Scientist: How does a nanobody grip a site that mixes greasy phenylalanines with charged side chains and exposed loop backbone? The target is the hydroxyacylglutathione hydrolase GloC from Pseudomonadota, possibly one domain of it.

Target sequence: MYGFPNVRSFIPDRWLAQGDTVRFGNVELQVLHCPGHTPGHVVFFSDAARLAFVGDVLFKGSVGRTDFPRGDFDALMDSIRLKLWPLGDDVTFISGHGPSSTFGEERKYTPFLSGRFG

Starting nanobody: QVQLVESGGGLVQAGGSLRLSCAASRRTDGIIYMAWFRQAPGKEREFVAKINWATGITTYGDSVKGRFTISRDNAEYLVYLQMDSLKPEDTAVYYCAALIAVYRGSRIDLDEYWGQGTQVTVSS

Folding the sequences together gives this model.
């Protein structure tokens, strides 16, 4: 899709943090630290393409599981609300599995993501 | 399928206290939050308080902060709402709610469960 590399590939040679930039040829991705599923989970965002690779943070109609050791549901919700929603409702996201969606669709229509529980 | 059962509602004078209880009908794995909401006549349902089931961290709505306390008994699957310094504007049907996860591969299916509600009436 759109020629983006598989950013879920193992990255043992680099430490990635919030605000870092990763480049693959002519493609530039911003790194967002989005803990909750795991403490170290990152999301890659292309502002140019309005496309995010969210791994196991967010799925169409759902979110990543947080019951593994060091998982944290509140941290995951904060990651989505404070890091992903501000990128814009138009942004398409690609999950580790399953169909794509947009941040706007999930923010508006997935009940537990709309702030219902405080 | 879990059922949530509230108890402890009633009539109380302004300035008084009540404690609400909520029990899950059976042992329930996957609880993310237990929460209390309320709905006064002619108003929308309002968030009151929640507790993260795993960590015990609590969050309160602005209108009740400092007066209400949510707590839990993990072993018995009980959640409580201690309501102090009650005001007539606290009059409402109070609902227990749970956000419950079912884990499917790498994702969560999240379901909301709601009790039938218990009436709290605060007289001036």

Colleague: It has to cover the rings while giving buried polar groups partners. Numbering here is sequential along each chain, not an antibody scheme. Initially, the binder's CDR3 runs along target loop S62 to R65, while CDR1, CDR2, CDR3 and framework residues surround target F117. All the structures and binding outcomes we discuss are computed, not measured.

Scientist: Each candidate mutates the best binder design so far. What does A54P/R107G do?

Colleague: In CDR2, A54 has no lasting contact; in CDR3, R107 rests on target F59 and hydrogen-bonds to the K60 backbone. The candidate ranks worse and is dropped. Glycine only grazes that loop and proline makes no steady contact, so either lost packing or altered backbone shape could be responsible.

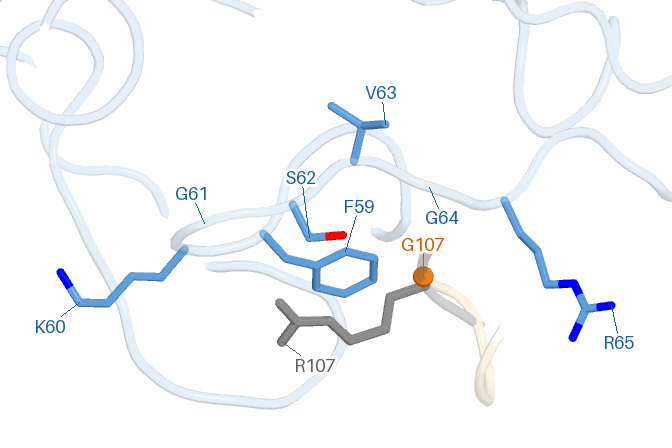
R107G beside target F59 to R65, with the old side chain gray, the new orange and target residues blue. The close-ups each come from a single predicted structure, whose polar contacts are dashed; the text counts only contacts that most of the models share.

Scientist: And I32Q/Y103S?

Colleague: I32, in CDR1, lies against target F73, and Y103, in CDR3, against R65 and D67. The ranking is about level, so the start stays. The pose changes, however: Q32 meets target V22 and the R23 backbone, while S103 has no steady partner. The tie therefore says little about the original site.

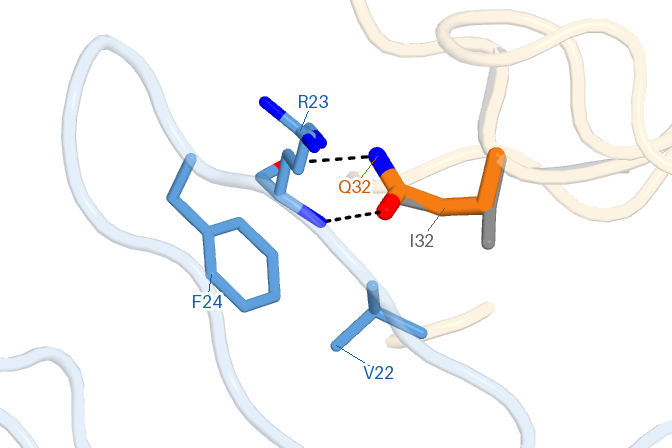
I32Q near target V22, R23 and F24, with the old binder laid onto the new pose.

Scientist: What about I32L alone?

Colleague: That swaps the side chain on target F73 for its isomer. Computed binding falls sharply, and no reliable pose emerges. Isoleucine's branching near the backbone may matter, but the contacts cannot explain so large a drop.

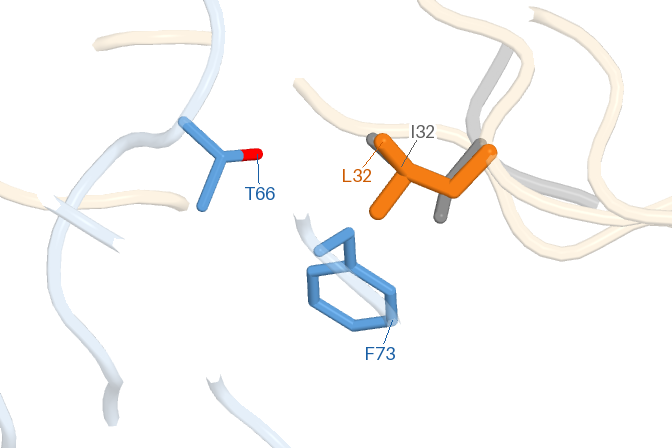
I32L with target T66 and F73.

Scientist: And the same swap in CDR3, I108L?

Colleague: I108 makes backbone hydrogen bonds with target S62 and V63, and contacts G64, R65 and F73. It ranks about the same, so isoleucine stays. Leucine keeps the V63 bond and trades the S62 bond and F73 contact for V63 packing, apparently an even exchange.

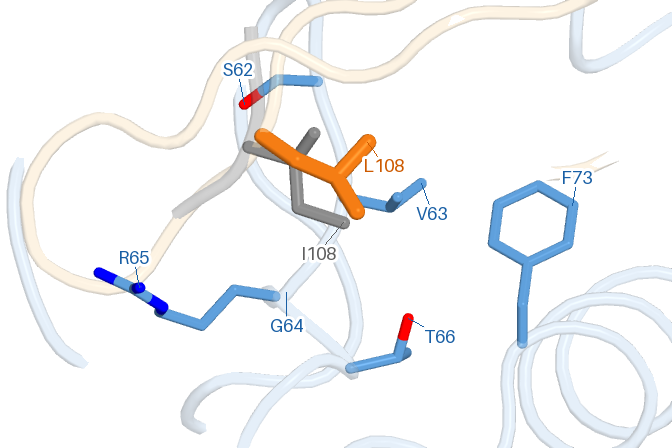
I108L with target S62 to T66 and F73.

Scientist: What if it's I108D?

Colleague: That puts a charge where isoleucine nestles between the target's loop and F73. This underperforms badly in silico, with no trustworthy pose. Stripping water from a short carboxylate is probably too costly here.

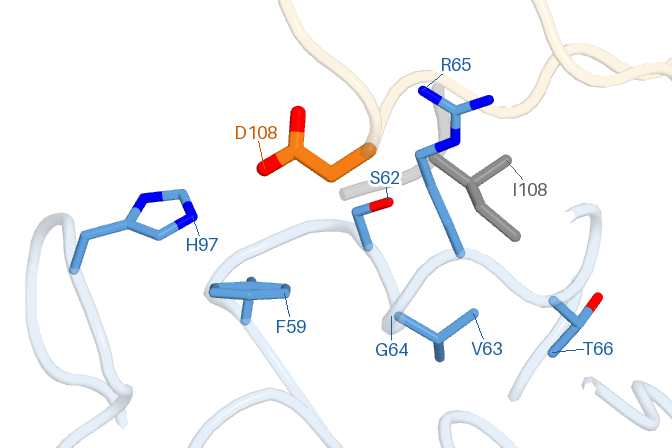
I108D with target F59, S62 to T66 and H97.

Scientist: How does G105P/S106Y/I108L fare?

Colleague: Alongside I108's loop contacts, G105 and S106 both hydrogen-bond to target R65 through their backbones. The candidate ranks better and becomes the best design so far. Y106 now covers target F59 and H97, P105 only brushes R65, and binder R104 takes up a backbone bond to it. Since I108L alone is neutral, the aromatic contact or a stiffer loop may help, though neither is isolated.

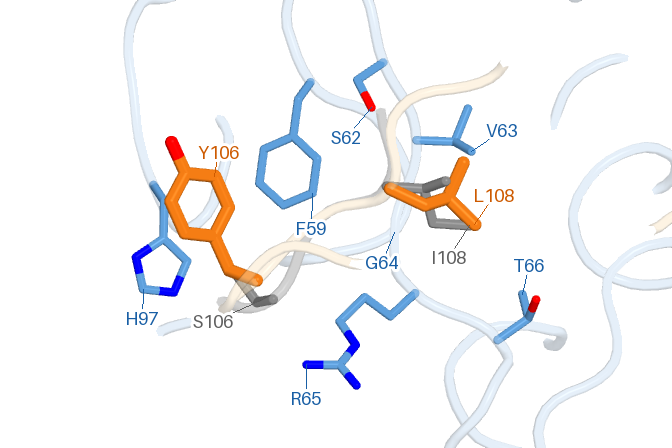
I108L and S106Y with target F59, S62 to T66 and H97.

Scientist: With those kept, what about A35L?

Colleague: This CDR1 alanine touches target F117. Computed binding goes up, and the mutation is kept. Leucine plausibly fills the space around that ring better. Binder K50 adds a hydrogen bond to the target's G118 backbone, although binder Y33 and A97 leave F117, and L99 leaves F73.

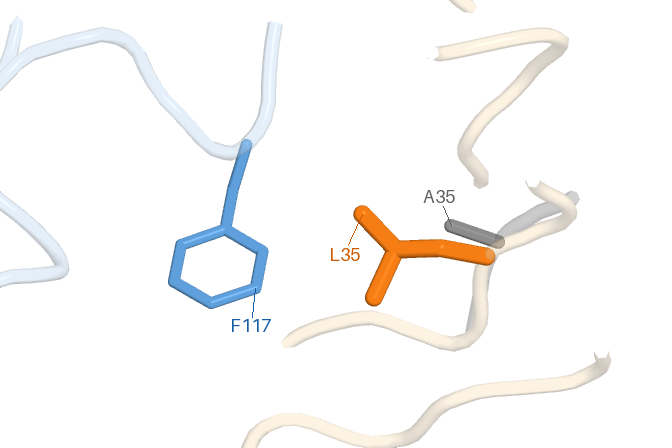
A35L beside target F117.

Scientist: And L108Q on top of that?

Colleague: L108 holds the backbone bonds to target S62 and V63 and lies against V63, G64 and F73. The candidate is superior by the score and carries forward. Glutamine preserves those contacts and adds hydrogen bonds to T66 and the G64 backbone. A neutral amide seems to satisfy polar groups that a hydrocarbon can only cover.

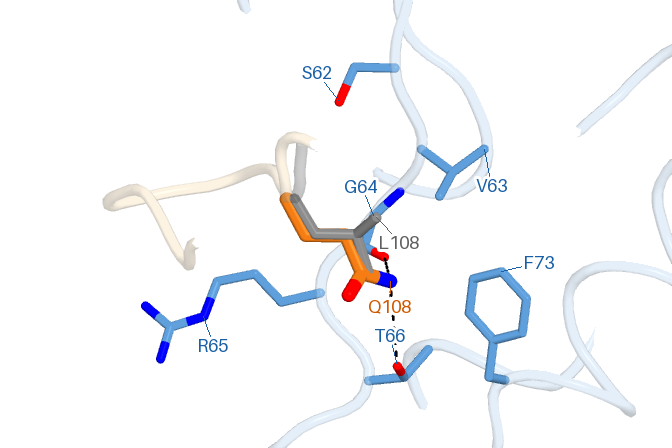
L108Q with target S62 to T66 and F73.

Scientist: What happens with L99R/Y103V?

Colleague: In CDR3, L99 contacts target F73, F112 and F117, while Y103 leans on R65 and D67. It ranks far worse. R99 loses F73, as does binder Q108, though V103 retains both partners. A charge among three phenylalanines is the likely problem, but the smaller valine could contribute.

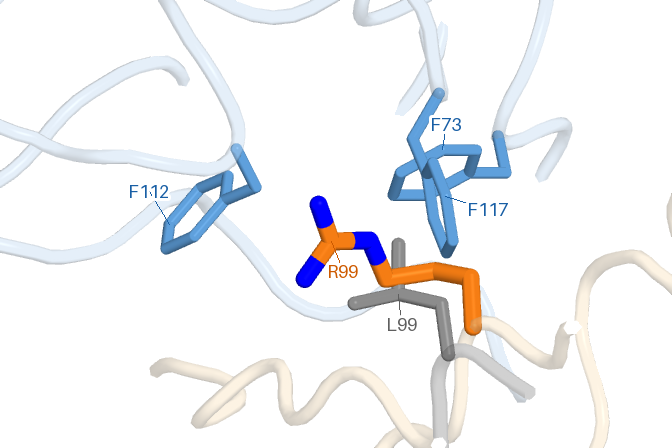
L99R among target F73, F112 and F117.

Scientist: And Y106Q/L110Y?

Colleague: Y106 covers target F59 and H97; L110, also in CDR3, sits against F73 and F112. The pair is markedly inferior by the score. Q106 merely skims H97. Y110 gains V63 and a bond to the G64 backbone, but binder R104, R107 and Q108 each lose a contact. Lost aromatic packing and crowding are both plausible.

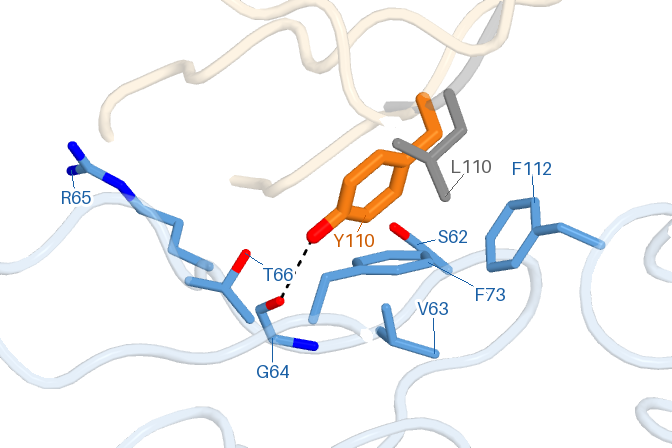
L110Y with target S62 to T66, F73 and F112.

Scientist: What does R107S do?

Colleague: The arginine currently touches target F59 and S62. Computed binding is essentially unchanged, so the mutation isn't adopted. Serine still reaches F59, suggesting that the long, charged side chain is dispensable.

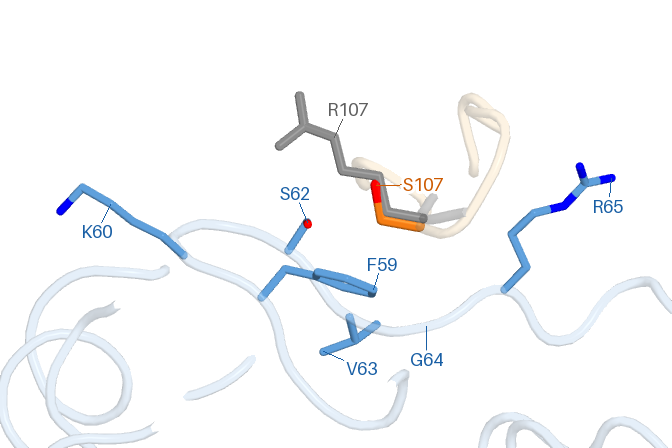
R107S with target F59, K60 and S62 to R65.

Scientist: How about L35A/Y106S/Q108I?

Colleague: These restore starting residues where the binder meets target F117, the F59 and H97 pair, and the loop around T66. The candidate underperforms heavily in silico. S106 regains its backbone bond with R65, but its predecessor's F59 contact and glutamine's side-chain bonds disappear. That fits the earlier gains, without apportioning the loss.

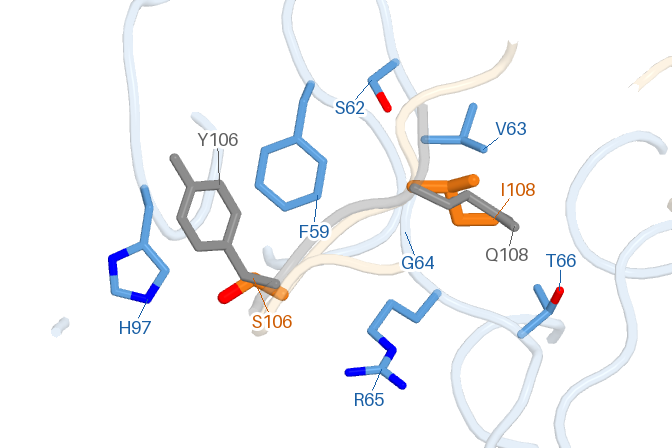
Q108I and Y106S with target F59, S62 to T66 and H97.

Scientist: And Y33R/K50Q/L110Y?

Colleague: In CDR1, Y33 contacts target F73 and hydrogen-bonds to D74. K50, in CDR2, bonds to the F117 and G118 backbone, and L110 meets F73 and F112. Computed binding drops steeply, leaving no dependable pose. Several anchors change together, so none can be singled out.

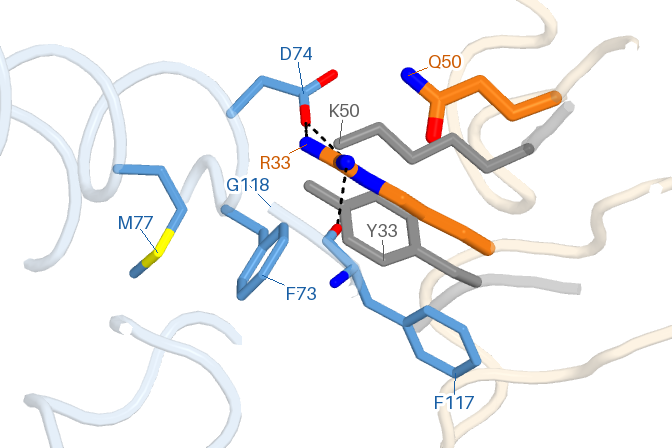
Y33R and K50Q with target F73, D74, M77, F117 and G118.

Scientist: What about L35T/Y103F/D109E?

Colleague: L35 abuts target F117, Y103 lies on R65 and D67, and CDR3's D109 grazes S62. This ranks worse. T35 and F103 keep their partners, while E109 has no stable one. Binder K50 loses its G118 bond, and binder R45 comes near target R116. A looser fit around F117 or that repulsion may be responsible.

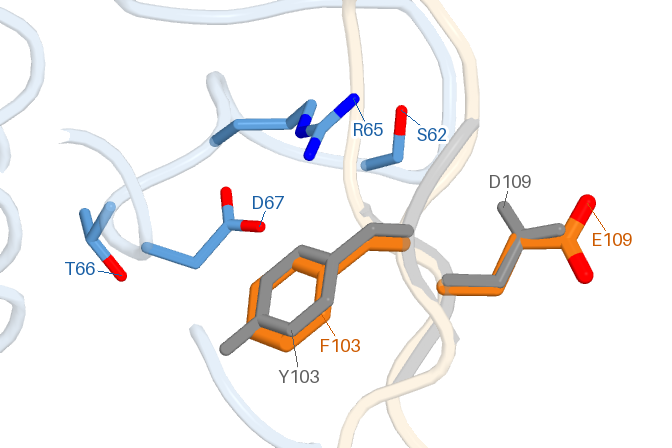
Y103F and D109E with target S62 and R65 to D67.

Scientist: And Y106F/Q108E?

Colleague: Y106 lies over target F59 and H97, and Q108 hydrogen-bonds to S62, V63, G64 and T66. Together they underperform in silico. F106 keeps both contacts; E108 bonds to V63 and T66 but no longer to S62 or G64. Glutamate lacks the amide's hydrogen donor and, like aspartate, brings a charge, making it the likelier cause.

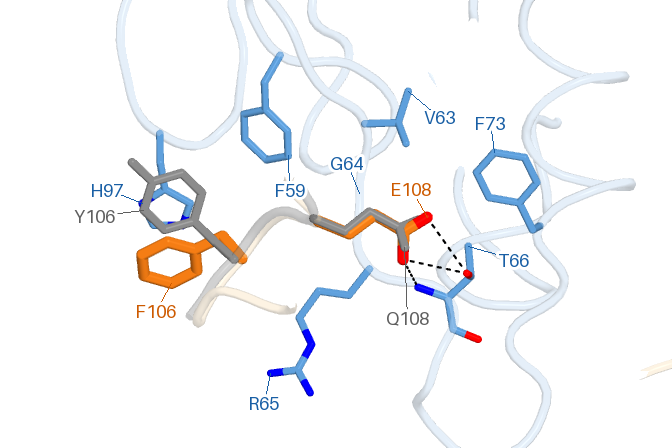
Q108E and Y106F with target F59, V63 to T66, F73 and H97.

Scientist: What comes of Y33H/L35M?

Colleague: Y33 rests on target F73 and D74, and L35 on F117. The result is inferior by the score. Histidine keeps the D74 hydrogen bond with less packing. Methionine still touches F117, but binder L99 leaves that ring and K50 loses G118. Both replacements may fit less snugly.

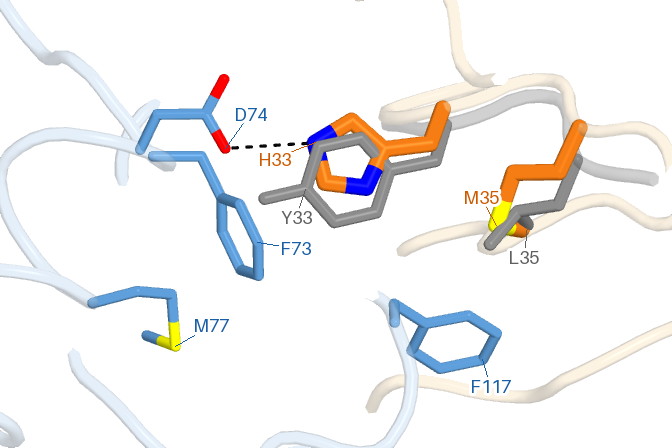
Y33H and L35M with target F73, D74, M77 and F117.

Scientist: And I32S/L35V/P105Y?

Colleague: I32 contacts target F73, L35 contacts F117, and P105 brushes R65. It ranks much worse. S32 loses its contact and V35 hardly reaches F117, although Y105 gains a backbone bond to R65. Uncovering the two rings probably outweighs that bond; losing proline's rigidity may also count.

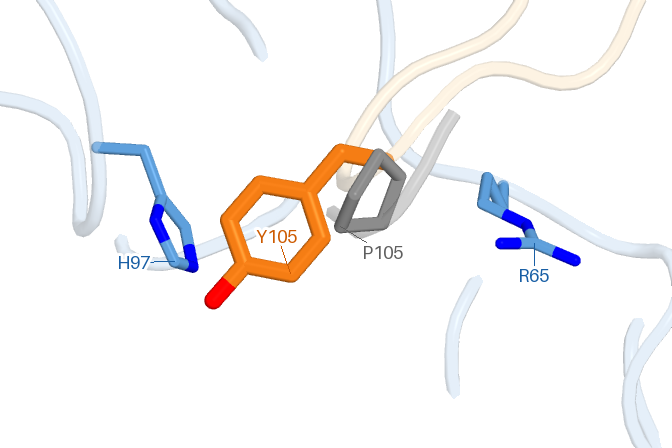
P105Y with target R65 and H97.

Scientist: What about R107S/D109T?

Colleague: R107 meets target F59 and S62, while D109 just skims S62. The candidate outperforms the best design so far in silico and replaces it. S107 keeps F59 and hydrogen-bonds to S62, as binder Q108 loses its own S62 bond. T109 lightly touches G61, S62 and F112. Because R107S alone is neutral, the gain seems to need D109T, alone or in combination, perhaps through removing a charge at the interface's edge.

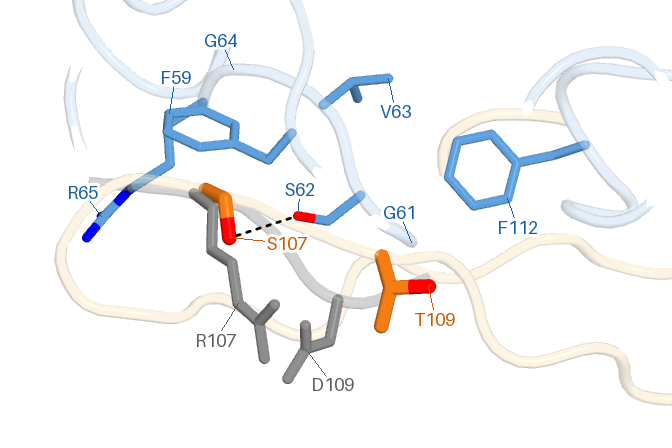
R107S and D109T with target F59, G61 to R65 and F112.

Scientist: Which design is best overall?

Colleague: That one, carrying A35L/G105P/S106Y/R107S/I108Q/D109T relative to the start. It ranks far better than the starting nanobody, with a confidently predicted interface.

Final sequence: QVQLVESGGGLVQAGGSLRLSCAASRRTDGIIYMLWFRQAPGKEREFVAKINWATGITTYGDSVKGRFTISRDNAEYLVYLQMDSLKPEDTAVYYCAALIAVYRPYSQTLDEYWGQGTQVTVSS

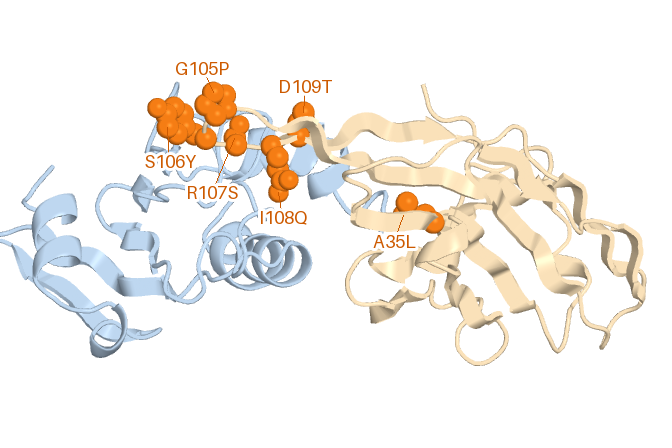
The final complex, with the target pale blue, the binder pale orange and side chains that differ from the start as orange spheres.

Scientist: So what does this target want from a binder?

Colleague: The predictions favor close hydrophobic cover for its phenylalanines. Binder L35, F37, F47, L99 and W114 surround target F117, while I32, Y33 and L110 meet F73. Along the target's loop, they favor backbone pairing with V63, a neutral amide at binder 108 bonding to G64 and T66, and an aromatic at 106 over F59 and H97. Small polar residues suit 107 and 109 together. The best design also retains binder Y33 and N52 bonding to target D74, K50 to the F117 and G118 backbone, and E112 paired with R116, though none is tested alone.

Avoid acids at binder 108, leucine at 32 and anything smaller than leucine at 35. Arginine at 99 and tyrosine at 110 also look unfavorable, though that evidence comes only from combined mutations.